Student: What is the target?

Tutor: It is a carrier domain-containing protein from Campylobacterales, possibly just one domain of it.

Student: The target sequence is MKINLLKKEEKMETKIIKIASELFESNITIESKIGDVENWDSLGQINLFMAIESDLGLSFDPDDVIANDTIKKIIELIDRNKL

The starting nanobody is QVQLVESGGGLVQAGGSLRLSCAASGRTSSIQFMGWFRQAPGKEREIVGAIFEKYGIEYYADSVRGRVTISRDYAQNTVYLQMNSLKPEDTAVYYCAAAFQPAGGSPRVAKYADYWGQGTQVTVSS

The predicted pose of the binder on its target:
């Protein structure tokens, strides 16, 4: 019988929204995208991915940093790479 | 520690060019961000351009896009800011900045970096 040691892990959506909300000092939702809040411009996009890498121990390619410009896309990218 | 020394500032006529240099020394191998900020009299310090080393991405503020190029010489641990088609509104003190890790807070504000140079004055006359 296998024990699922990941039961306490937060949903990825919750983690990403928390990181983005703290970085941009704004209310962020799964539908939020680049440009929706003051600090989320092209520089903020790069900073968001760097914060996600630091907080979650992940690594992203430069093309993915540029291309995934909504919270939903970021979550989908991460979920795709976990499989 | 990291030390940053800027040079290359000066007086230039509108439409002219300048190349700023930032020599880094000390524990530079872990730097993930190097960039240029500027501060005009009575204004907040603002980012001009940066290199994000991990991604190899160059960033430029909209106010200078197309007129400015950032580059790095790894052998000399030096970052350059080539500025072309200079305008009087580019007049400012220019600061080199570096960080080991992503800084918290607003990405447009000078709280972004861990190390700063002393600045070099650029004055663009009409």
């Amino acid at each position: 019988m296998k024990i699922n040691l990941l039961k306490k892990e937060e949903k990825m959506e919750t983690k990403i929204i928390k990181i983005a909300s703290e970085l941009f000092e704004s209310n962020i939702t799964i539908e939020s995208k680049i440009g929706d809040v003051e600090n989320w411009d092209s520089l903020g996009q790069i900073n968001l991915f760097m914060a996600i890498e630091s907080d979650l121990g992940l690594s992203f390619d430069p093309d993915d940093v540029i291309a995934n410009d909504t919270i939903k896309k970021i979550i989908e990218l991460i979920d795709r790479n976990k499989l | 520690q990291v030390q940053l020394v800027e040079s290359g500032g000066g007086l230039v006529q509108a439409g002219g060019s300048l190349r700023l240099s930032c020599a880094a020394s000390g524990r530079t191998s872990s730097i993930q961000f190097m960039g240029w900020f500027r501060q005009a009299p009575g204004k907040e310090r603002e980012i001009v351009g940066a290199i994000f080393e991990k991604y190899g991405i160059e960033y430029y503020a909209d106010s200078v896009r197309g007129r400015v190029t950032i580059s790095r010489d790894y052998a000399q641990n030096t970052v350059y800011l080539q500025m072309n088609s200079l305008k009087p509104e580019d007049t400012a003190v220019y600061y080199c900045a570096a960080a080991f890790q992503p800084a918290g807070g607003s990405p447009r504000v000078a709280k972004y970096a861990d190390y700063w140079g002393q600045g070099t004055q650029v004055t663009v006359s009409s």

Where is the site?

Tutor: It centres on target helix residues L43, I46, N47, M50 and E53, with P62, V65, I66 and nearby loops. Numbering is sequential along each chain, with no antibody scheme. All structures and binding changes here are computed, and none is measured.

Student: The first mutant makes K54->S, P107->Y and Y112->F in the binder. K54 forms a salt bridge with target E53, P107 touches target L43, and Y112 hydrogen-bonds to target N47. What happens?

Tutor: Predicted affinity falls, so the starting design remains our baseline, the best so far. No reliable pose emerges. Losing a charge and a hydroxyl may hurt, but the effects cannot be separated.

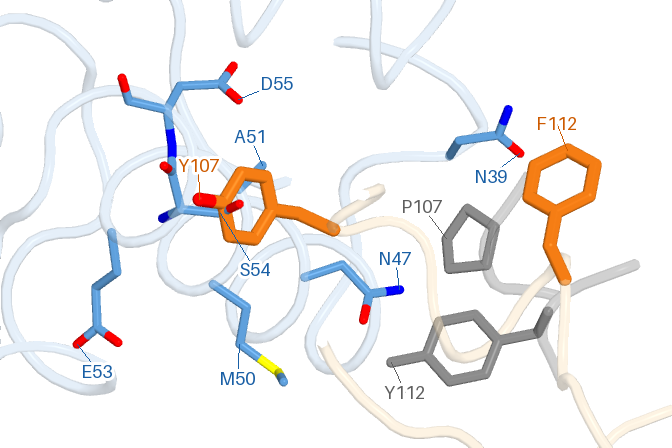
P107->Y and Y112->F are overlaid on the earlier pose near target N47 and M50, with old side chains gray, new ones orange and target residues blue. Only one of the repeated predictions is pictured each time, with dashes for its possible hydrogen bonds; a bond that most other predictions lack is treated as absent in the text.

Student: What about F52->S, I57->L and P107->L? On the target, F52 rests against L43, I46 and M50, I57 against I46, P62, V65 and I66, and P107 against L43.

Tutor: Computed binding goes up, and this becomes the baseline. S52 only grazes the target, L57 keeps the same partners, and L107 reaches target E38. The binder shifts, its F33 replacing its I47 against target L43. Removing the bulky ring may allow a better fit, though no substitution is isolated.

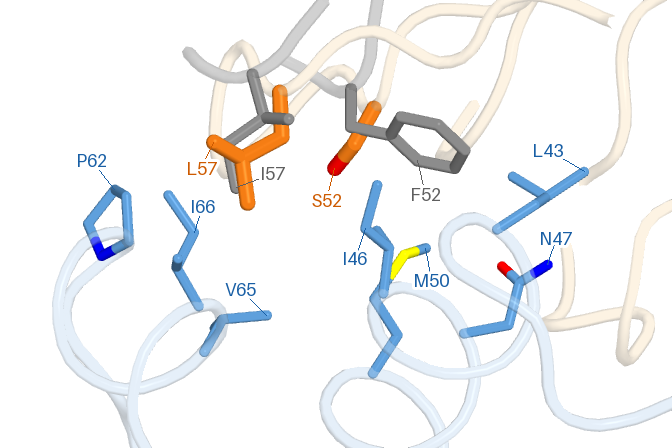
I57->L and F52->S are shown with target L43, I46, M50 and V65.

Student: And F33->L alone, where the ring now meets target L43?

Tutor: Predicted affinity increases, and L33 is kept. It lies against target M50, where a smaller, flexible hydrophobic side chain probably fits more easily.

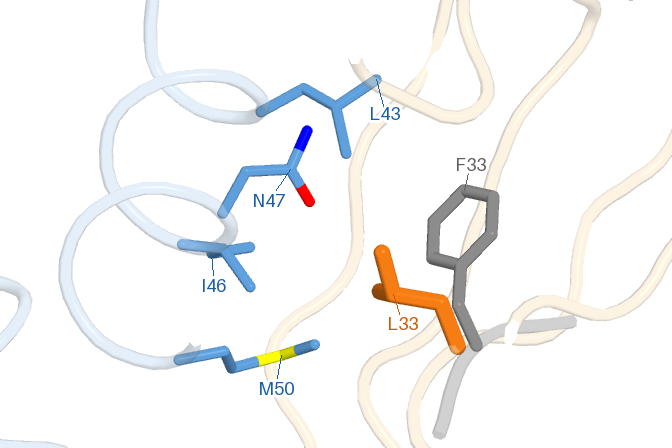
F33->L is shown with target L43 and M50.

Student: Next come L57->N, G105->R, S106->G and L107->M. L57 covers the target patch of I46, P62, V65 and I66. G105 brushes target L23, while S106 hydrogen-bonds to target N47 and L107 skims it.

Tutor: Predicted affinity falls sharply, with no dependable pose, and the baseline stands. A polar asparagine on that hydrophobic patch is one plausible cause.

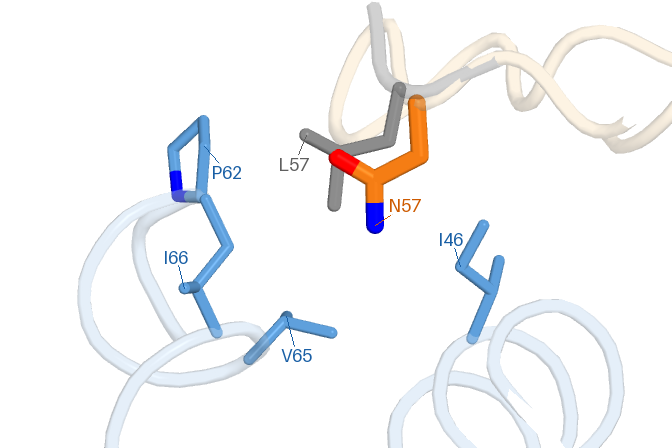
L57->N is overlaid on the earlier pose beside target I46, P62, V65 and I66.

Student: How about Q32->L, K54->T and Q101->G? Q32 touches target M50, K54 pairs with target E53 and hydrogen-bonds to target S59, and Q101 touches target S54.

Tutor: Computed binding goes down, so none is kept. L32 still meets M50 and binder Y55 gains target F60, but T54 hardly reaches E53 and G101 has no steady partner. The lost salt bridge may be responsible.

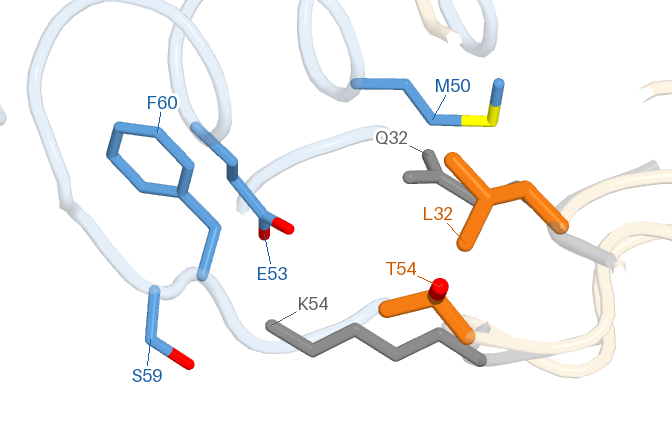
K54->T and Q32->L are shown with target M50, E53 and S59.

Student: Y59 hydrogen-bonds to target D41 and leans on target L43. What does Y59->V do?

Tutor: Predicted affinity decreases steeply, and Y59 stays. Valine touches target S42 and L43, but the D41 bond is gone, the pose moves, and binder K54 loses target S59. The large ring may help hold the binder's orientation.

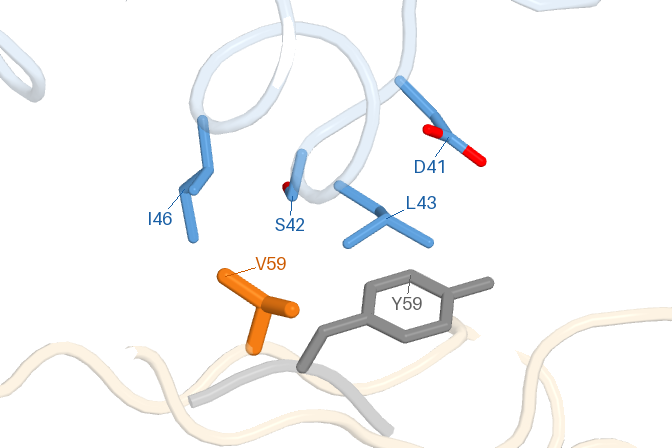
Y59->V is shown with target D41, S42 and L43.

Student: Suppose we take L33->Y and G104->R. L33 sits on target M50, and G104 lightly touches target E22, L23 and E25.

Tutor: Computed binding goes down a long way, leaving the baseline unchanged. On the target, Y33 contacts L43, I46 and M50 and hydrogen-bonds to N47, while R104 forms salt bridges with E22 and D55. Yet the pose shifts, and binder K54 loses its packing against E53 and its bond to S59. The added bulk may buy new contacts at the expense of better ones.

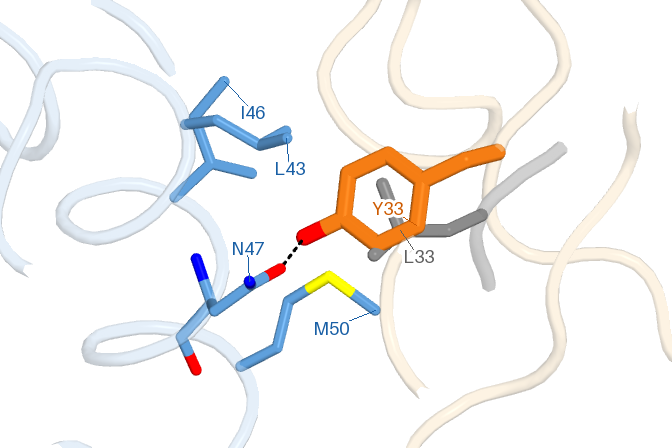
L33->Y is shown with target L43, I46, N47 and M50.

Student: What of K54->S, Y55->H and L57->I? K54 holds target E53 and S59, and L57 covers its hydrophobic patch. Y55 lies among target I46, F49, M50, P62 and V65 and hydrogen-bonds to E53.

Tutor: Predicted affinity falls heavily, no convincing pose forms, and the baseline holds. Serine cannot make the salt bridge, and histidine offers less hydrophobic surface, so either could contribute.

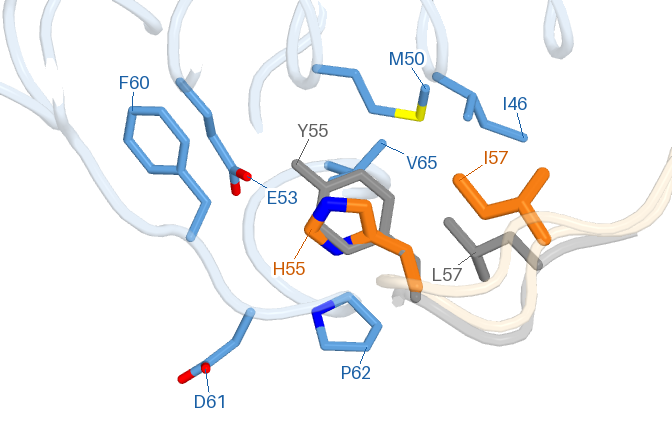
Y55->H and L57->I are overlaid on the earlier pose near target I46, M50, E53 and V65.

Student: And K54->T by itself, at the residue bonded to target E53 and S59?

Tutor: Predicted affinity decreases greatly, so K54 stays. Threonine scarcely touches E53. This isolates the position and suggests that lysine's reach and positive charge matter.

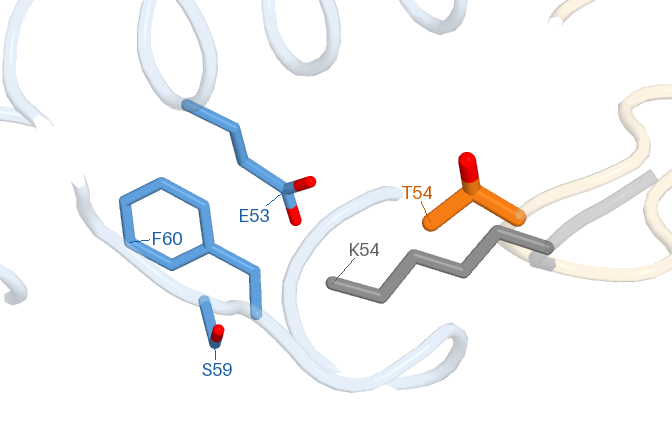
K54->T is shown with target E53, S59 and F60.

Student: Now consider L57->Y, G105->L and Y112->N. L57 sits on the patch around target V65, G105 grazes target L23, and Y112 grazes target E25.

Tutor: Computed binding goes down markedly, and all are discarded. Without a trustworthy pose, crowding by tyrosine or leucine is only a guess.

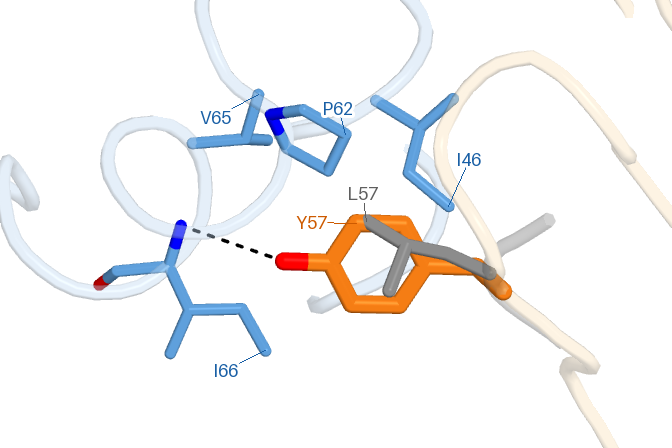
L57->Y is shown with target I46, P62, V65 and I66.

Student: What about Y55->W and S106->T? Y55 nestles among target I46, F49, M50, P62 and V65 and hydrogen-bonds to E53. S106 hydrogen-bonds to target N47.

Tutor: Predicted affinity rises, giving a new baseline. W55 keeps those neighbours but hydrogen-bonds to the backbone of target F60 instead. T106 touches N47 without the bond. The broader indole plausibly fills the hydrophobic surface better, though the two substitutions are not separated.

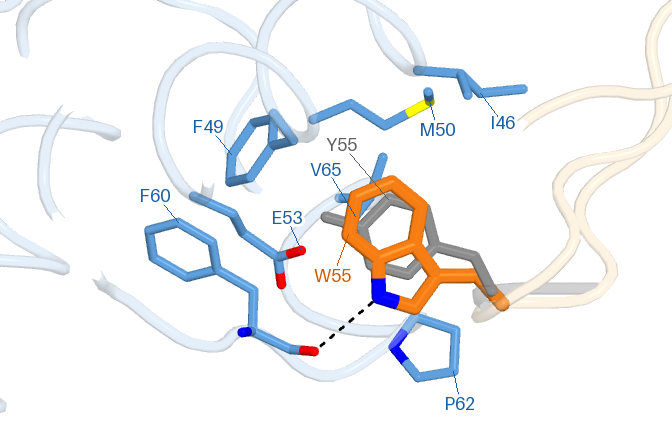
Y55->W is shown with target I46, F49, M50 and F60.

Student: Then Q32->L, A99->L, T106->S and R108->A? Q32 touches target M50, A99 has no steady partner, and T106 touches target N47. R108 forms a salt bridge with target D41 and touches L43.

Tutor: Computed binding goes up, and all four carry forward. L32 stays on M50, L99 brushes N47, and A108 brushes target N39. S106 now touches L43 and hydrogen-bonds to D41 through side chain and backbone. Binder P102 leaves N47, the backbones of binder A103 and G104 bond to it, and binder L33 gains L43. CDR3 seems to settle more snugly, but no one substitution can take the credit.

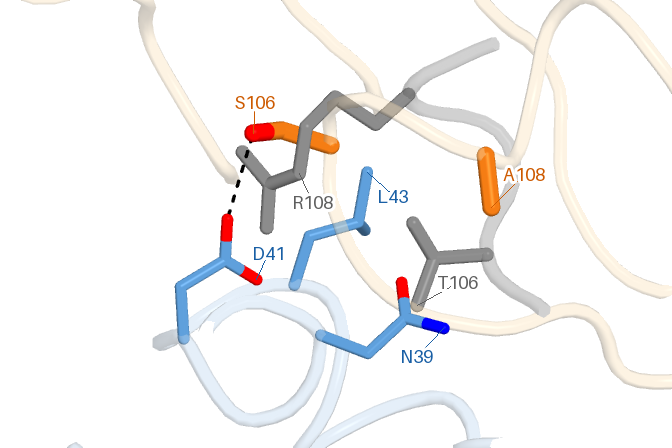
T106->S and R108->A are shown by target N39, D41 and L43, with the old binder overlaid on the new pose.

Student: How do S52->V, K54->N, P102->F and G105->H fare? On the target, S52 skims I46, K54 holds E53 and S59, P102 meets M50 and A51, and G105's backbone bonds to N39.

Tutor: Predicted affinity falls a great deal, with no credible pose, so the baseline remains. Losing lysine could suffice, and replacing proline and glycine may also distort CDR3.

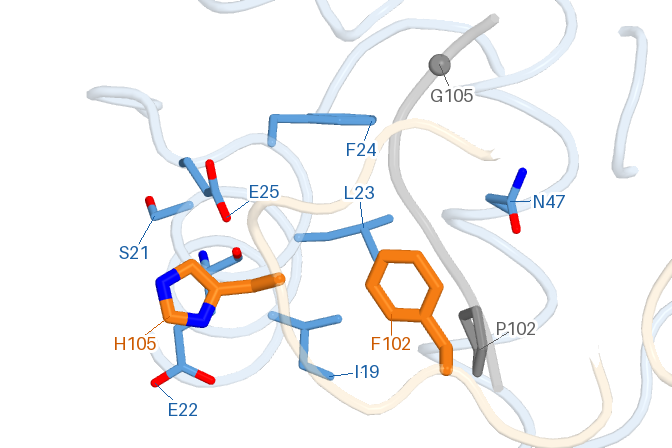
G105->H and P102->F are overlaid on the earlier pose near target L23, E25 and N47.

Student: And L99->I with S106->I? L99 grazes target N47, while S106 bonds to target D41 and touches L43.

Tutor: Predicted affinity decreases, and neither is kept. I99 has no steady contact, and I106 retains only the backbone bond to D41. Binder G105 and Y112 also lose bonds to target N39 and E25, respectively. Serine's hydroxyl may help anchor the loop.

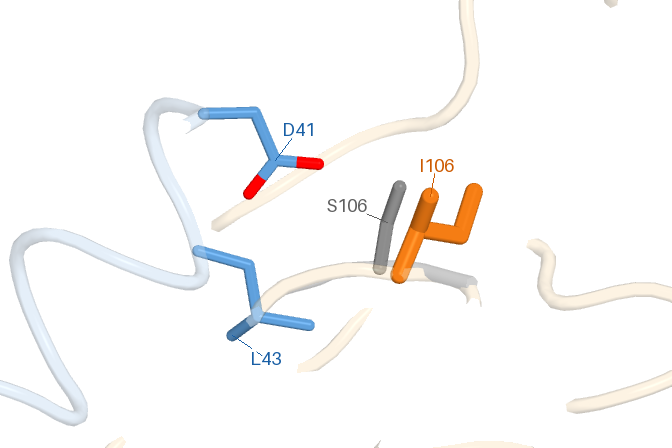
S106->I is shown with target D41 and L43.

Student: What does L57->I do alone, on target I46, P62, V65 and I66?

Tutor: Predicted affinity is essentially unchanged, and L57 stays. Isoleucine covers the same patch, although binder L33 loses target L43. Either aliphatic shape seems to suit this spot.

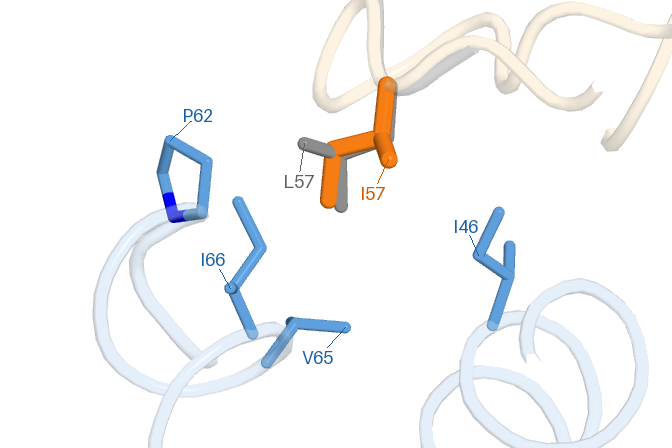
L57->I is shown with target I46, P62, V65 and I66.

Student: And Y59->F? In this baseline Y59 simply rests on target L43.

Tutor: Computed binding holds about level, so the baseline keeps Y59. Phenylalanine touches target S42 and L43. The hydroxyl looks dispensable here, while the earlier valine result suggests the ring is useful.

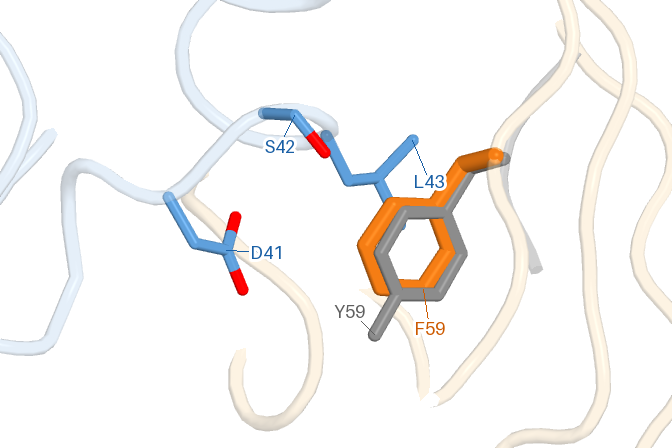
Y59->F is shown with target D41, S42 and L43.

Student: What about A103->W, G104->Q and G105->S? The backbones of A103 and G104 bond to target N47, and that of G105 to target N39.

Tutor: Predicted affinity falls, and the baseline is retained. Those bonds vanish: W103 just brushes target L23, S105 brushes N47, and Q104 has no steady partner. Binder S106 loses its backbone bond to target D41, and binder L33 and V109 leave target L43. Small residues probably let this loop lie close.

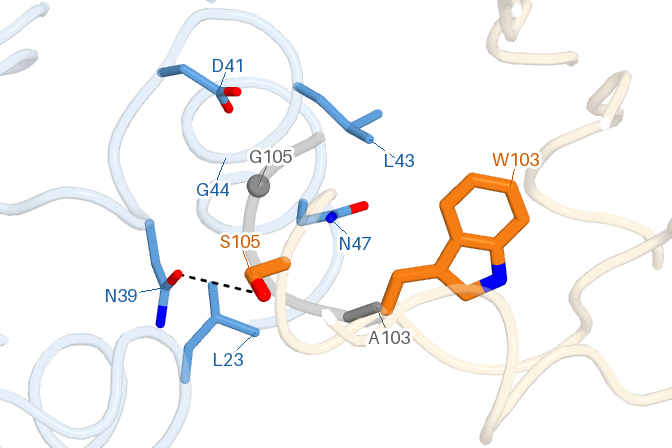
A103->W and G105->S are shown with target L23, N39 and N47.

Student: Consider K54->T, W55->Y and A108->R. K54 holds target E53 and S59, W55 covers the surface around target F49 and bonds to F60's backbone, and A108 grazes target N39.

Tutor: Computed binding goes down sharply, so none carries forward. Y55 hydrogen-bonds to E53 and F49's backbone, and R108 rests on N39. However, T54 only skims the target, and binder G104 and G105 lose their backbone bonds. K54->T is the likeliest cause, given its result alone.

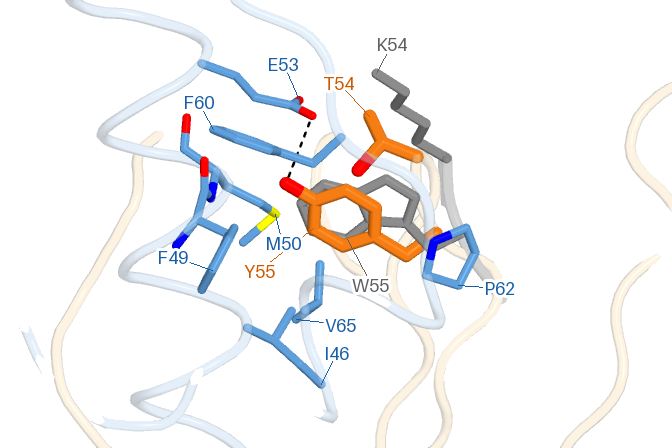
W55->Y and K54->T are shown with target F49, M50, E53 and F60.

Student: And A50->P, K54->P, A103->K and G104->N? A50 touches target L43, K54 holds target E53 and S59, and A103 and G104 bond to target N47 through their backbones.

Tutor: Predicted affinity decreases drastically, and the baseline stays. No reliable pose appears. The lysine is gone, and the prolines may strain CDR2, but the causes are entangled.

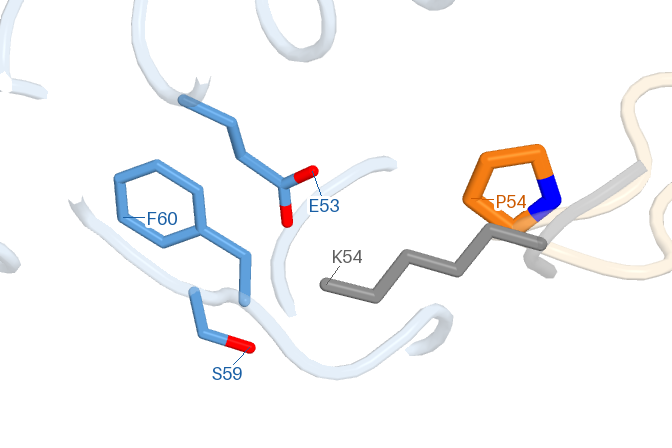
K54->P is overlaid on the earlier pose near target E53, S59 and F60.

Student: Which design is best overall?

Tutor: The twelfth mutant, whose predicted affinity is far above the starting design's, with a confidently modelled interface. It carries Q32->L, F33->L, F52->S, Y55->W, I57->L, A99->L, P107->L and R108->A.

Its sequence is QVQLVESGGGLVQAGGSLRLSCAASGRTSSILLMGWFRQAPGKEREIVGAISEKWGLEYYADSVRGRVTISRDYAQNTVYLQMNSLKPEDTAVYYCAALFQPAGGSLAVAKYADYWGQGTQVTVSS

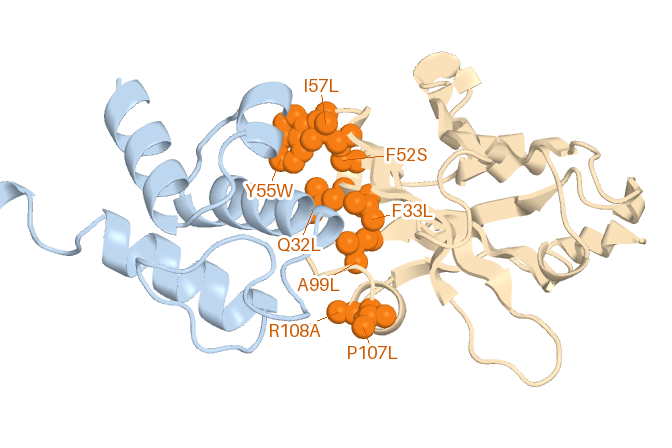
The final complex shows the target in pale blue, the binder in pale orange and side chains that differ from the start as orange spheres.

Student: So what does this target want from a binder?

Tutor: In CDR2, the predictions favor lysine at 54 for target E53 and S59, a large aromatic such as tryptophan at 55, and leucine or isoleucine at 57 for target I46, P62, V65 and I66. They also favor an aromatic ring at 59 against target L43 and leucine at 33 by target L43 and M50.

In CDR3, they favor small residues at 103 to 105, whose backbones bond to target N47 and N39, and serine at 106 for target D41, though that evidence comes from combined substitutions. They argue against replacing K54, shrinking 59 to valine, or adding bulk at 33 or the CDR3 tip, even when it brings new contacts.